# Reading a nanobody interface, variant by variant

A protein surface that mixes acidic side chains, greasy patches and exposed backbone poses a chemical problem: a binder must cover the nonpolar parts while giving the polar groups partners to replace the water they lose. The surface here belongs to an endonuclease domain-containing protein from Maricaulis sp., and the binder is a nanobody. All structures and binding outcomes below are computed rather than measured.

Target sequence: MSNSSVRLSDPSSARDSRPRRYQDARIALWKRICARQLGGYDFRPDAVIAGHTVDFACETAHLAIDIHSGDTAEAAVFDEARIADIEASGYLVLHIWQNDILHEPDKLMPMIARALTWRGSDPDADGRAPG

Starting nanobody: QVQLVESGGGSVQAGGSLRLSCAASGTTSSLKSMGWFRQAPGKEREGVAALRTRGGATYYADSVKGRFTVSLDNAKNTVYLQMNSLKPEDTALYYCAAQTSYGYFPGFDDNIDYWGQGTQVTVSA

Predicted complex (target, then binder):
Amino acid sequence: MSNSSVRLSDPSSARDSRPRRYQDARIALWKRICARQLGGYDFRPDAVIAGHTVDFACETAHLAIDIHSGDTAEAAVFDEARIADIEASGYLVLHIWQNDILHEPDKLMPMIARALTWRGSDPDADGRAPG
Amino acid sequence: QVQLVESGGGSVQAGGSLRLSCAASGTTSSLKSMGWFRQAPGKEREGVAALRTRGGATYYADSVKGRFTVSLDNAKNTVYLQMNSLKPEDTALYYCAAQTSYGYFPGFDDNIDYWGQGTQVTVSA
């Protein structure tokens, strides 16, 4: 693992050198989800879940976001064991293509918001509360 | 390459229960998510519940959370929807759905690769 998220830091360190398009997509998505601006949900960059670092996570909705550099799902290589570990801990991993962030963010944001709602409506997860 | 066949629909009174089944056949090892959508007459089709076929994570629409349970029998390639505490507003044609990719949340229908024919659920007051 040699990718890097120089602007956002990637503490998994084996990913210290990442392509520029990935870095641009990561920044672009953060600008749209930070500060509770997507449905009031709070996201943390570089969250660690079940020993795995994800690009972003919303703890109250138990939703993790991984950004993928491939152009299509058919070209992607997924780490099945990592996905299973994260999801066994109660999180949904939402896999988002960097090109969708860069080129179709207005279509993408409602999809993320719906996923948050389906996760965030779990009374126990949300009711533990932020207070 | 994958066929989905629903069964188990029917009529019940409010407060009753039904269990839907969706048998998958064909190249089922490629499936990443399976789930259920529903469409009431004159309304948009909406996601109901879904699961990841590996890891078992489940997801429920707000309107059914706590009342419906989705589950998978891997040996039979069959997903189930256990519907309890049924209400008249649950009346709809219920569709099984499946995805071959991880891309987006499994409840969104513009990412669905395979649809079943639907099974009717009717809940009388």

Numbering runs sequentially along each chain, not by an antibody scheme. Every mutation is in the binder.

## Variant 1

Q: What happens with aspartate in place of Ala57 and phenylalanine in place of Tyr104?

A: Predicted binding is far weaker, so the starting design remains the running best. In CDR3, Tyr104 had hydrogen-bonded to target Asp100 and rested against Met111, while Ala57 in CDR2 grazed target Glu87. Phenylalanine lacks the hydroxyl, and aspartate may repel the glutamate, but without a reliable pose both explanations are guesses.

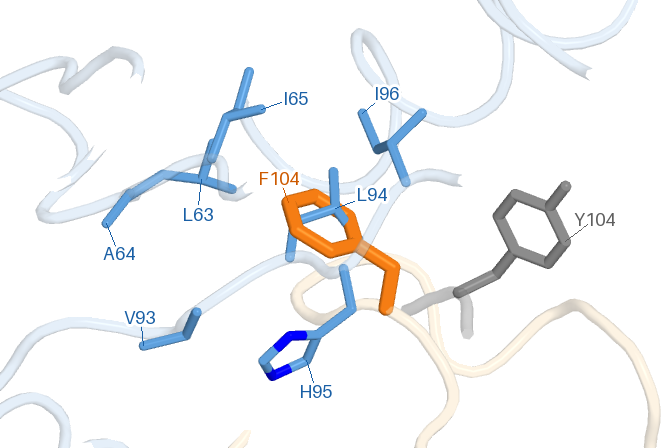
Phenylalanine in place of Tyr104, laid onto the earlier design's pose near target Leu94, His95 and Ile96, with the old side chain gray, the new one orange and the target blue. Only one of the repeated predictions is pictured each time, with dashes for its possible hydrogen bonds; the discussion ignores those that don't recur across predictions.

## Variant 2

Q: How does the design fare with arginine in place of Tyr102 and tryptophan in place of Phe105?

A: It comes out behind in the prediction. Tyr102 had lain against target Phe78, Glu80, Ile83 and His95, hydrogen-bonding to Glu80, and Phe105 had met target Leu92 and Ala115. The variant cannot be placed confidently, so a poorer fit of these CDR3 side chains is only an inference.

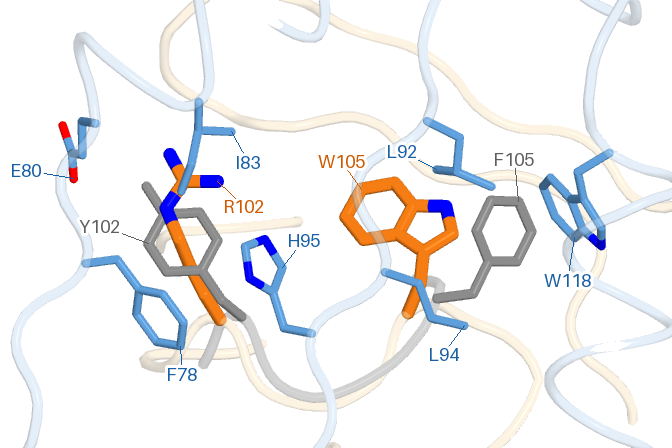
Arginine in place of Tyr102 and tryptophan in place of Phe105, with target Phe78, Glu80 and Leu92.

## Variant 3

Q: What follows from arginine in place of Gly107, tryptophan in place of Phe108 and valine in place of Asp110?

A: Computed binding goes down. In CDR3, Phe108 had leaned on target Met111 and Arg114, Gly107 had brushed target Arg114 and Trp118, and Asp110 had just reached target Lys107. A more positive loop may suit these basic neighbors poorly, though no dependable pose supports the idea.

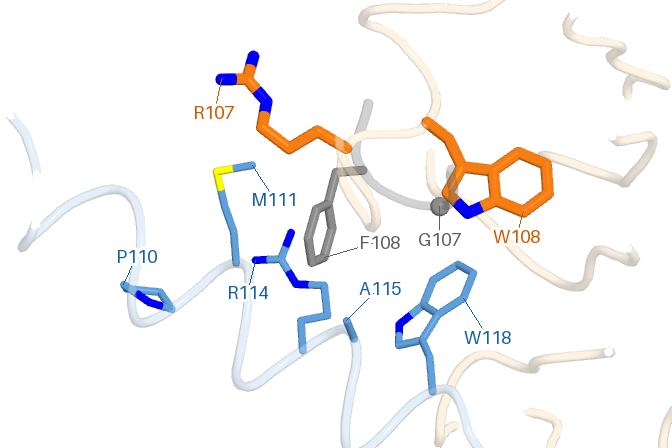
Tryptophan in place of Phe108 and arginine in place of Gly107, with target Met111, Arg114 and Trp118.

## Variant 4

Q: What about alanine in place of Ser33 and leucine in place of both Gly103 and Gly107?

A: Predicted binding is stronger, and this becomes the running best. Gly103 had no lasting contact, whereas Leu103 nestles among target Ala73, Phe78, His95 and Trp97. Leu107 meets target Trp118, and position 33 in CDR1 stays out of steady contact. Binder Tyr104 also gains a backbone hydrogen bond with target His95. Covering the largely aromatic patch plausibly helps, but the three mutations arrive together.

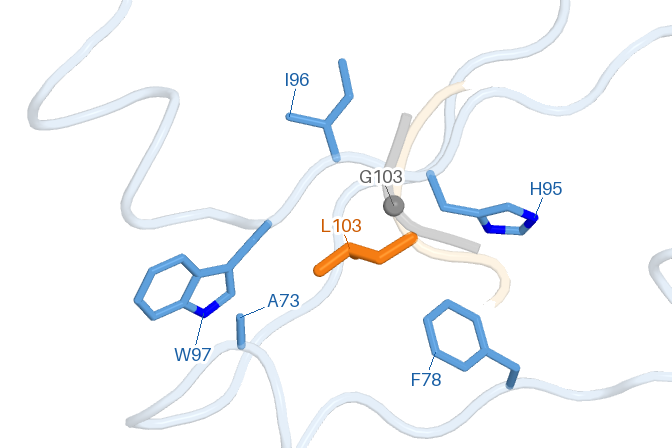
Leucine in place of Gly103, with target Ala73, Phe78, His95 and Trp97.

## Variant 5

Q: What is the effect of methionine in place of Arg54 and lysine in place of Tyr102?

A: The nanobody is much less likely to bind, by the model. Arg54 in CDR2 had formed a salt bridge with target Glu80, which neutral methionine hardly reaches. Lys102 keeps target Phe78 but gives up Glu80, Ile83 and His95, suggesting that a flexible cation substitutes poorly for a broad ring.

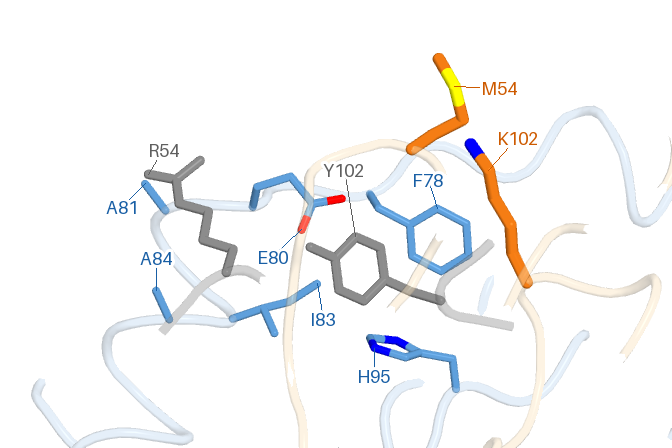
Lysine in place of Tyr102 and methionine in place of Arg54, with target Phe78, Glu80 and Ile83.

## Variant 6

Q: How do valine in place of Thr53 and glycine in place of Leu107 affect the design?

A: Computed binding goes up, and both mutations are carried forward. Position 53 in CDR2 has no steady contact either way, and the restored Gly107 only skims target Trp118, where leucine had packed. Elsewhere, binder Ala61 regains that tryptophan and binder Tyr59 hydrogen-bonds to the backbone of target Tyr91. The benefit may therefore be indirect.

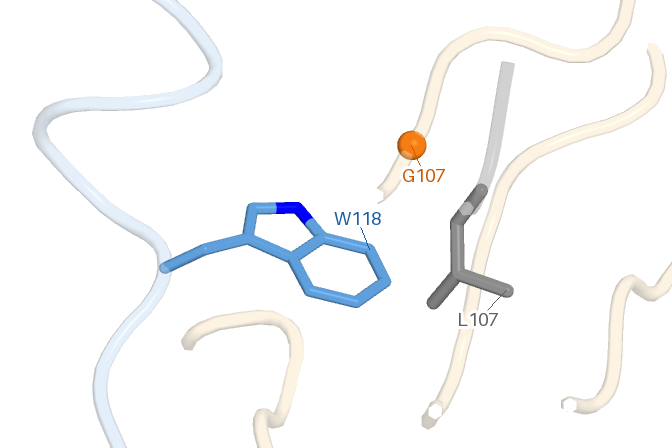
Glycine in place of Leu107, with target Trp118.

## Variant 7

Q: What happens with arginine in place of Tyr59 and leucine in place of Tyr104?

A: Predicted binding is greatly reduced. Tyr59 in CDR2 had hydrogen-bonded to target Glu87 and the Tyr91 backbone. Arginine bonds to the target's Gly90 backbone instead, still touching Leu92 and Trp118. Leu104 merely brushes target Leu94, losing the tyrosine's hydrogen bonds to His95, Trp97 and Asp100. Either disruption could contribute.

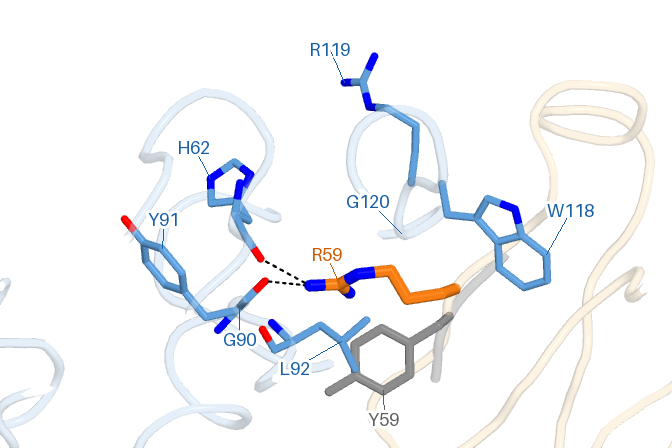
Arginine in place of Tyr59, with target Gly90, Leu92 and Trp118.

## Variant 8

Q: What comes of tyrosine in place of Phe105 and histidine in place of Gly107?

A: This pair falls far behind in the prediction. Both positions had only glancing contacts, and now Tyr105 rests on target Leu92 and His107 on target Arg114 and Ala115. However, binder Tyr59 and Tyr60 lose their hydrogen bonds to the target backbone at Tyr91 and Arg119. The added bulk may unseat that neighboring region.

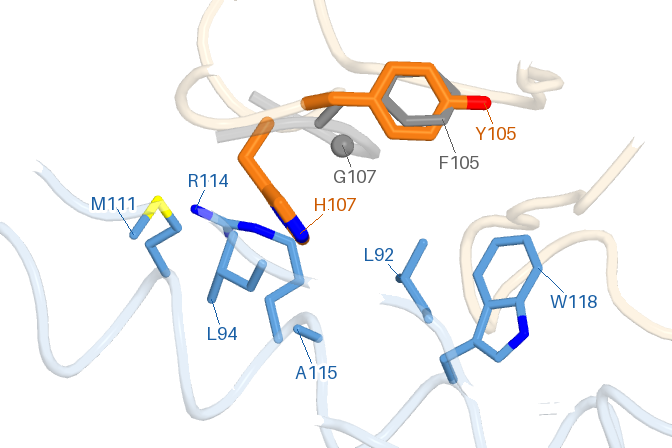
Tyrosine in place of Phe105 and histidine in place of Gly107, with target Leu92, Arg114 and Ala115.

## Variant 9

Q: How does the design respond to asparagine in place of Tyr59 and glycine in place of Phe105?

A: Computed binding drops sharply. Of the tyrosine's partners, Asn59 retains only target Trp118, probably because it is too short to span the rest. Gly105 trades faint contacts around target Leu92 for faint ones around Met111, and binder Tyr104 loses its hold on target Ile96 and Trp97.

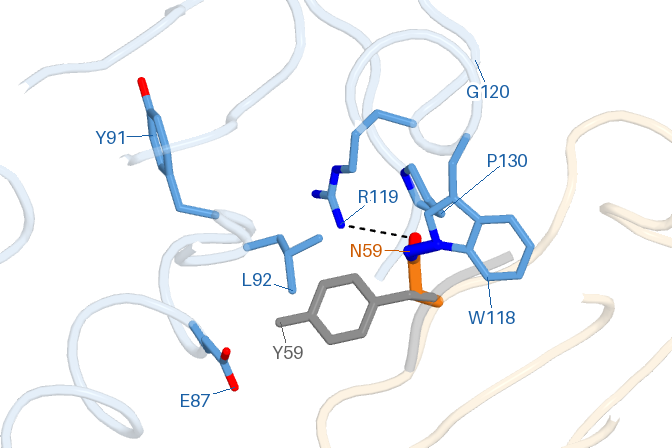
Asparagine in place of Tyr59, with target Glu87, Leu92 and Trp118.

## Variant 10

Q: What about leucine in place of Tyr59 and tryptophan in place of Tyr104?

A: The model makes binding far less likely. Leu59 still lies against target Leu92, Trp118 and Arg119, but its side chain cannot hydrogen-bond. Trp104 scarcely meets target His95 and loses the backbone pairing there. Nonpolar bulk seems unable to make up for these polar links.

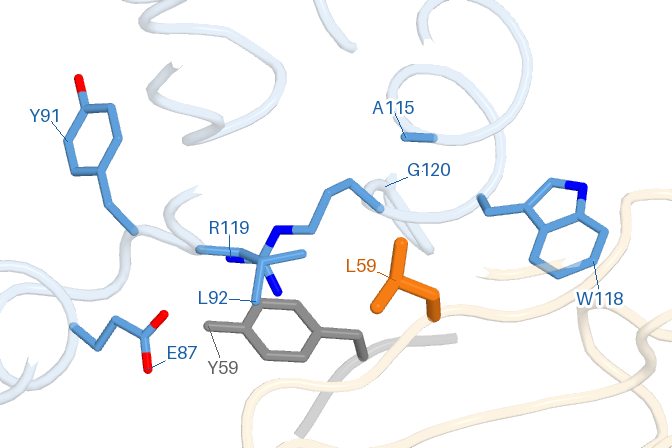
Leucine in place of Tyr59, with target Leu92, Trp118 and Arg119.

## Variant 11

Q: What results from leucine in place of Tyr59, phenylalanine in place of Leu103 and tryptophan in place of Phe105?

A: Predicted binding is weaker. Phe103 keeps the leucine's partners and extends to target His68, Ala76, Ile96 and Trp97. But Leu59 again lacks the tyrosine's hydrogen bonds, and Trp105 only grazes target Leu94. Any benefit from the wider ring at 103 could be masked by its companions.

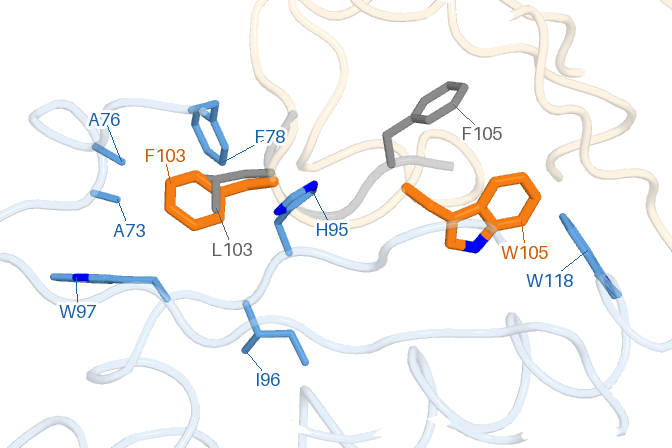
Phenylalanine in place of Leu103 and tryptophan in place of Phe105, with target Phe78, His95, Trp97 and Trp118.

## Variant 12

Q: How do arginine in place of Leu103 and aspartate in place of Asn111 fare?

A: They come out far behind in the prediction. Arg103 forms a salt bridge with target Asp100 and touches Ala73 and Trp97, but leaves Phe78 and His95. Binder position 111 has no steady contact before or after. The new ion pair may not repay the lost nonpolar cover.

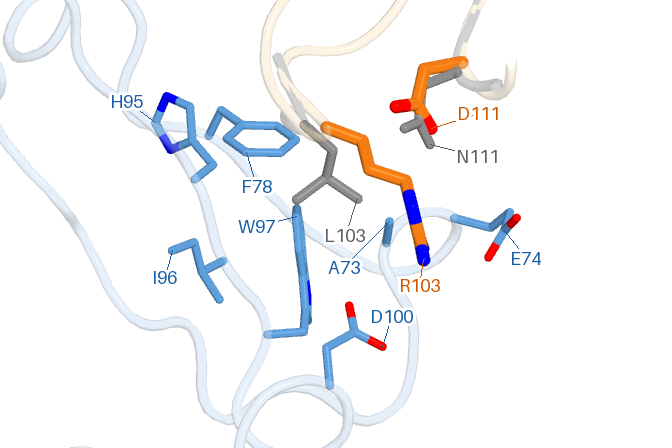
Arginine in place of Leu103 and aspartate in place of Asn111, with target Phe78, Trp97 and Asp100.

## Variant 13

Q: What follows from lysine in place of Ser101, isoleucine in place of Tyr102 and leucine in place of Phe105?

A: Computed binding goes down steeply. Ile102 keeps much of the tyrosine's packing but loses target His95 and the hydrogen bond to Glu80, which also loses its salt bridge to binder Arg54. Lys101 is as peripheral as the serine was. Leu105 settles onto target Leu92, Leu94 and Ala115, apparently without offsetting the losses.

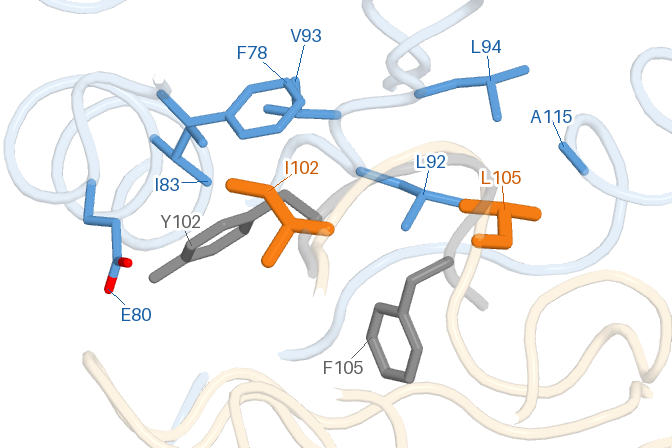
Isoleucine in place of Tyr102 and leucine in place of Phe105, with target Glu80, Ile83 and Leu94.

## Variant 14

Q: What happens with glycine in place of Ala57 and arginine in place of Tyr104?

A: Predicted binding is much weaker. Arg104 preserves the backbone bond with target His95 but none of the tyrosine's other contacts, and Gly57 loses a light touch on target Glu87. The nanobody shifts, and its Tyr59 and Tyr60 lose their bonds to the target backbone. That single pairing at 104 seems insufficient to hold the arrangement.

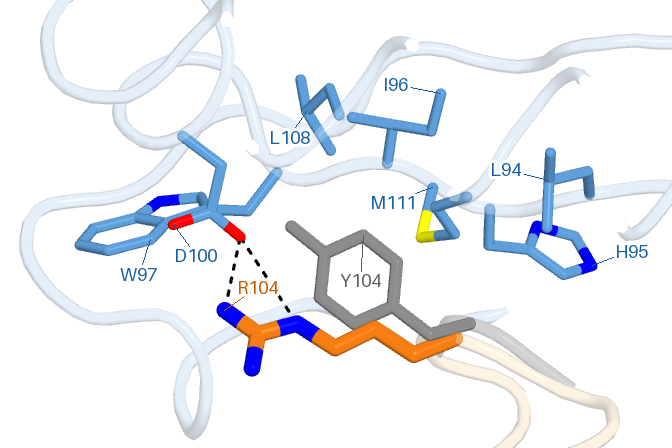
Arginine in place of Tyr104, with target His95, Asp100 and Met111.

## Variant 15

Q: What is the effect of serine in place of Ala57 and glycine in place of Leu103?

A: Binding becomes far less likely, by the model. Ser57 remains marginal, near target Glu87 and Ala88. Gly103 only skims the patch that leucine covered, and binder Tyr104 loses its hydrogen bonds to the target backbone at His95 and Trp97. Together with variant 4, this suggests that Leu103 both fills the patch and steadies its neighbor.

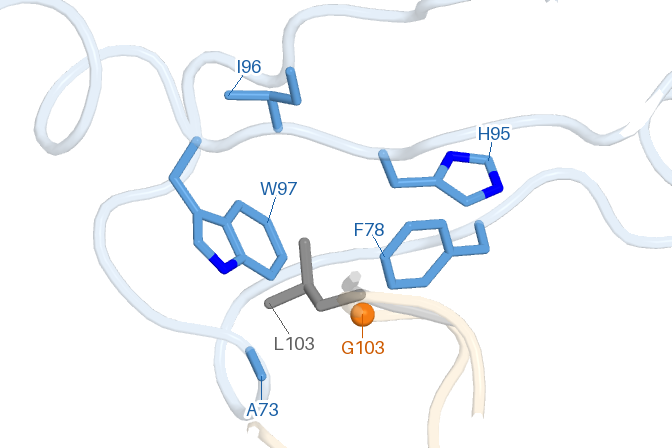
Glycine in place of Leu103, with target Phe78, His95 and Trp97.

## Variant 16

Q: What comes of serine in place of Gly55 and glycine in place of Tyr104?

A: Predicted binding is improved, making this the running best. Gly55 in CDR2 had no steady partner, but Ser55 fits against target Ala84 and hydrogen-bonds to Glu87. Gly104 sheds the ring's contacts yet keeps the backbone bond with target His95. The tyrosine is thus dispensable here, although its removal may be either helpful or outweighed by the serine.

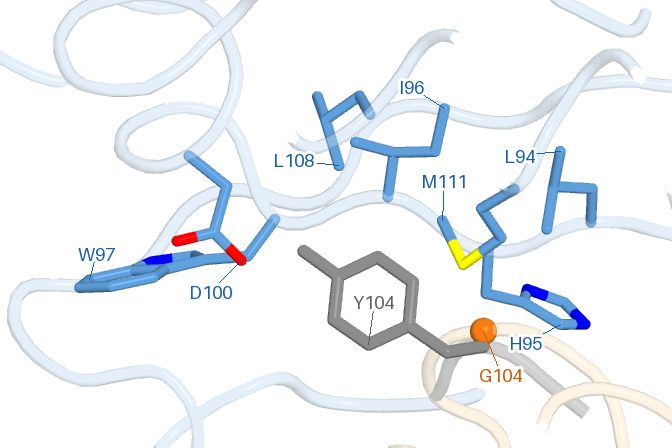
Glycine in place of Tyr104, with target His95, Ile96 and Met111.

## The resulting design

Variant 16 is the overall best, far ahead of the start in the prediction and with a confidently modelled interface. It carries alanine in place of Ser33, valine in place of Thr53, serine in place of Gly55, leucine in place of Gly103 and glycine in place of Tyr104.

Final nanobody: QVQLVESGGGSVQAGGSLRLSCAASGTTSSLKAMGWFRQAPGKEREGVAALRVRSGATYYADSVKGRFTVSLDNAKNTVYLQMNSLKPEDTALYYCAAQTSYLGFPGFDDNIDYWGQGTQVTVSA

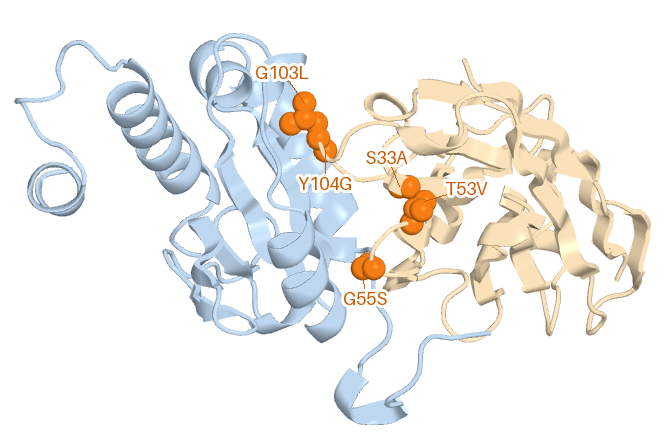
The whole final complex, with the target pale blue, the binder pale orange and side chains that differ from the start as orange spheres.

## What this target wants

Because mutations always came in groups, preferences at single positions are inferences. Along the target's acidic helix, the predictions favor cations and hydrogen-bond donors: binder Lys32, Arg54 and Tyr102 for target Glu80, and binder Arg52 and Ser55 for target Glu87.

They also favor nonpolar cover. Binder Tyr102 and Leu103 lie over target Phe78 and His95, binder Phe105 and Phe108 meet target Met111 and Arg114, and binder Tyr59 spans target Leu92 and Trp118 while bonding to the Tyr91 backbone. Backbone pairing from binder Tyr60 to target Arg119, and from binder position 104 to target His95, completes the interface, and glycine suffices for the latter.

The predictions disfavor every tested combination that replaces binder Tyr59, Tyr102 or Phe105, as well as those that swap Leu103 for arginine or glycine. Bulk at binder position 107 appears unnecessary, and new contacts that cost established hydrogen bonds elsewhere usually leave a design behind in the prediction.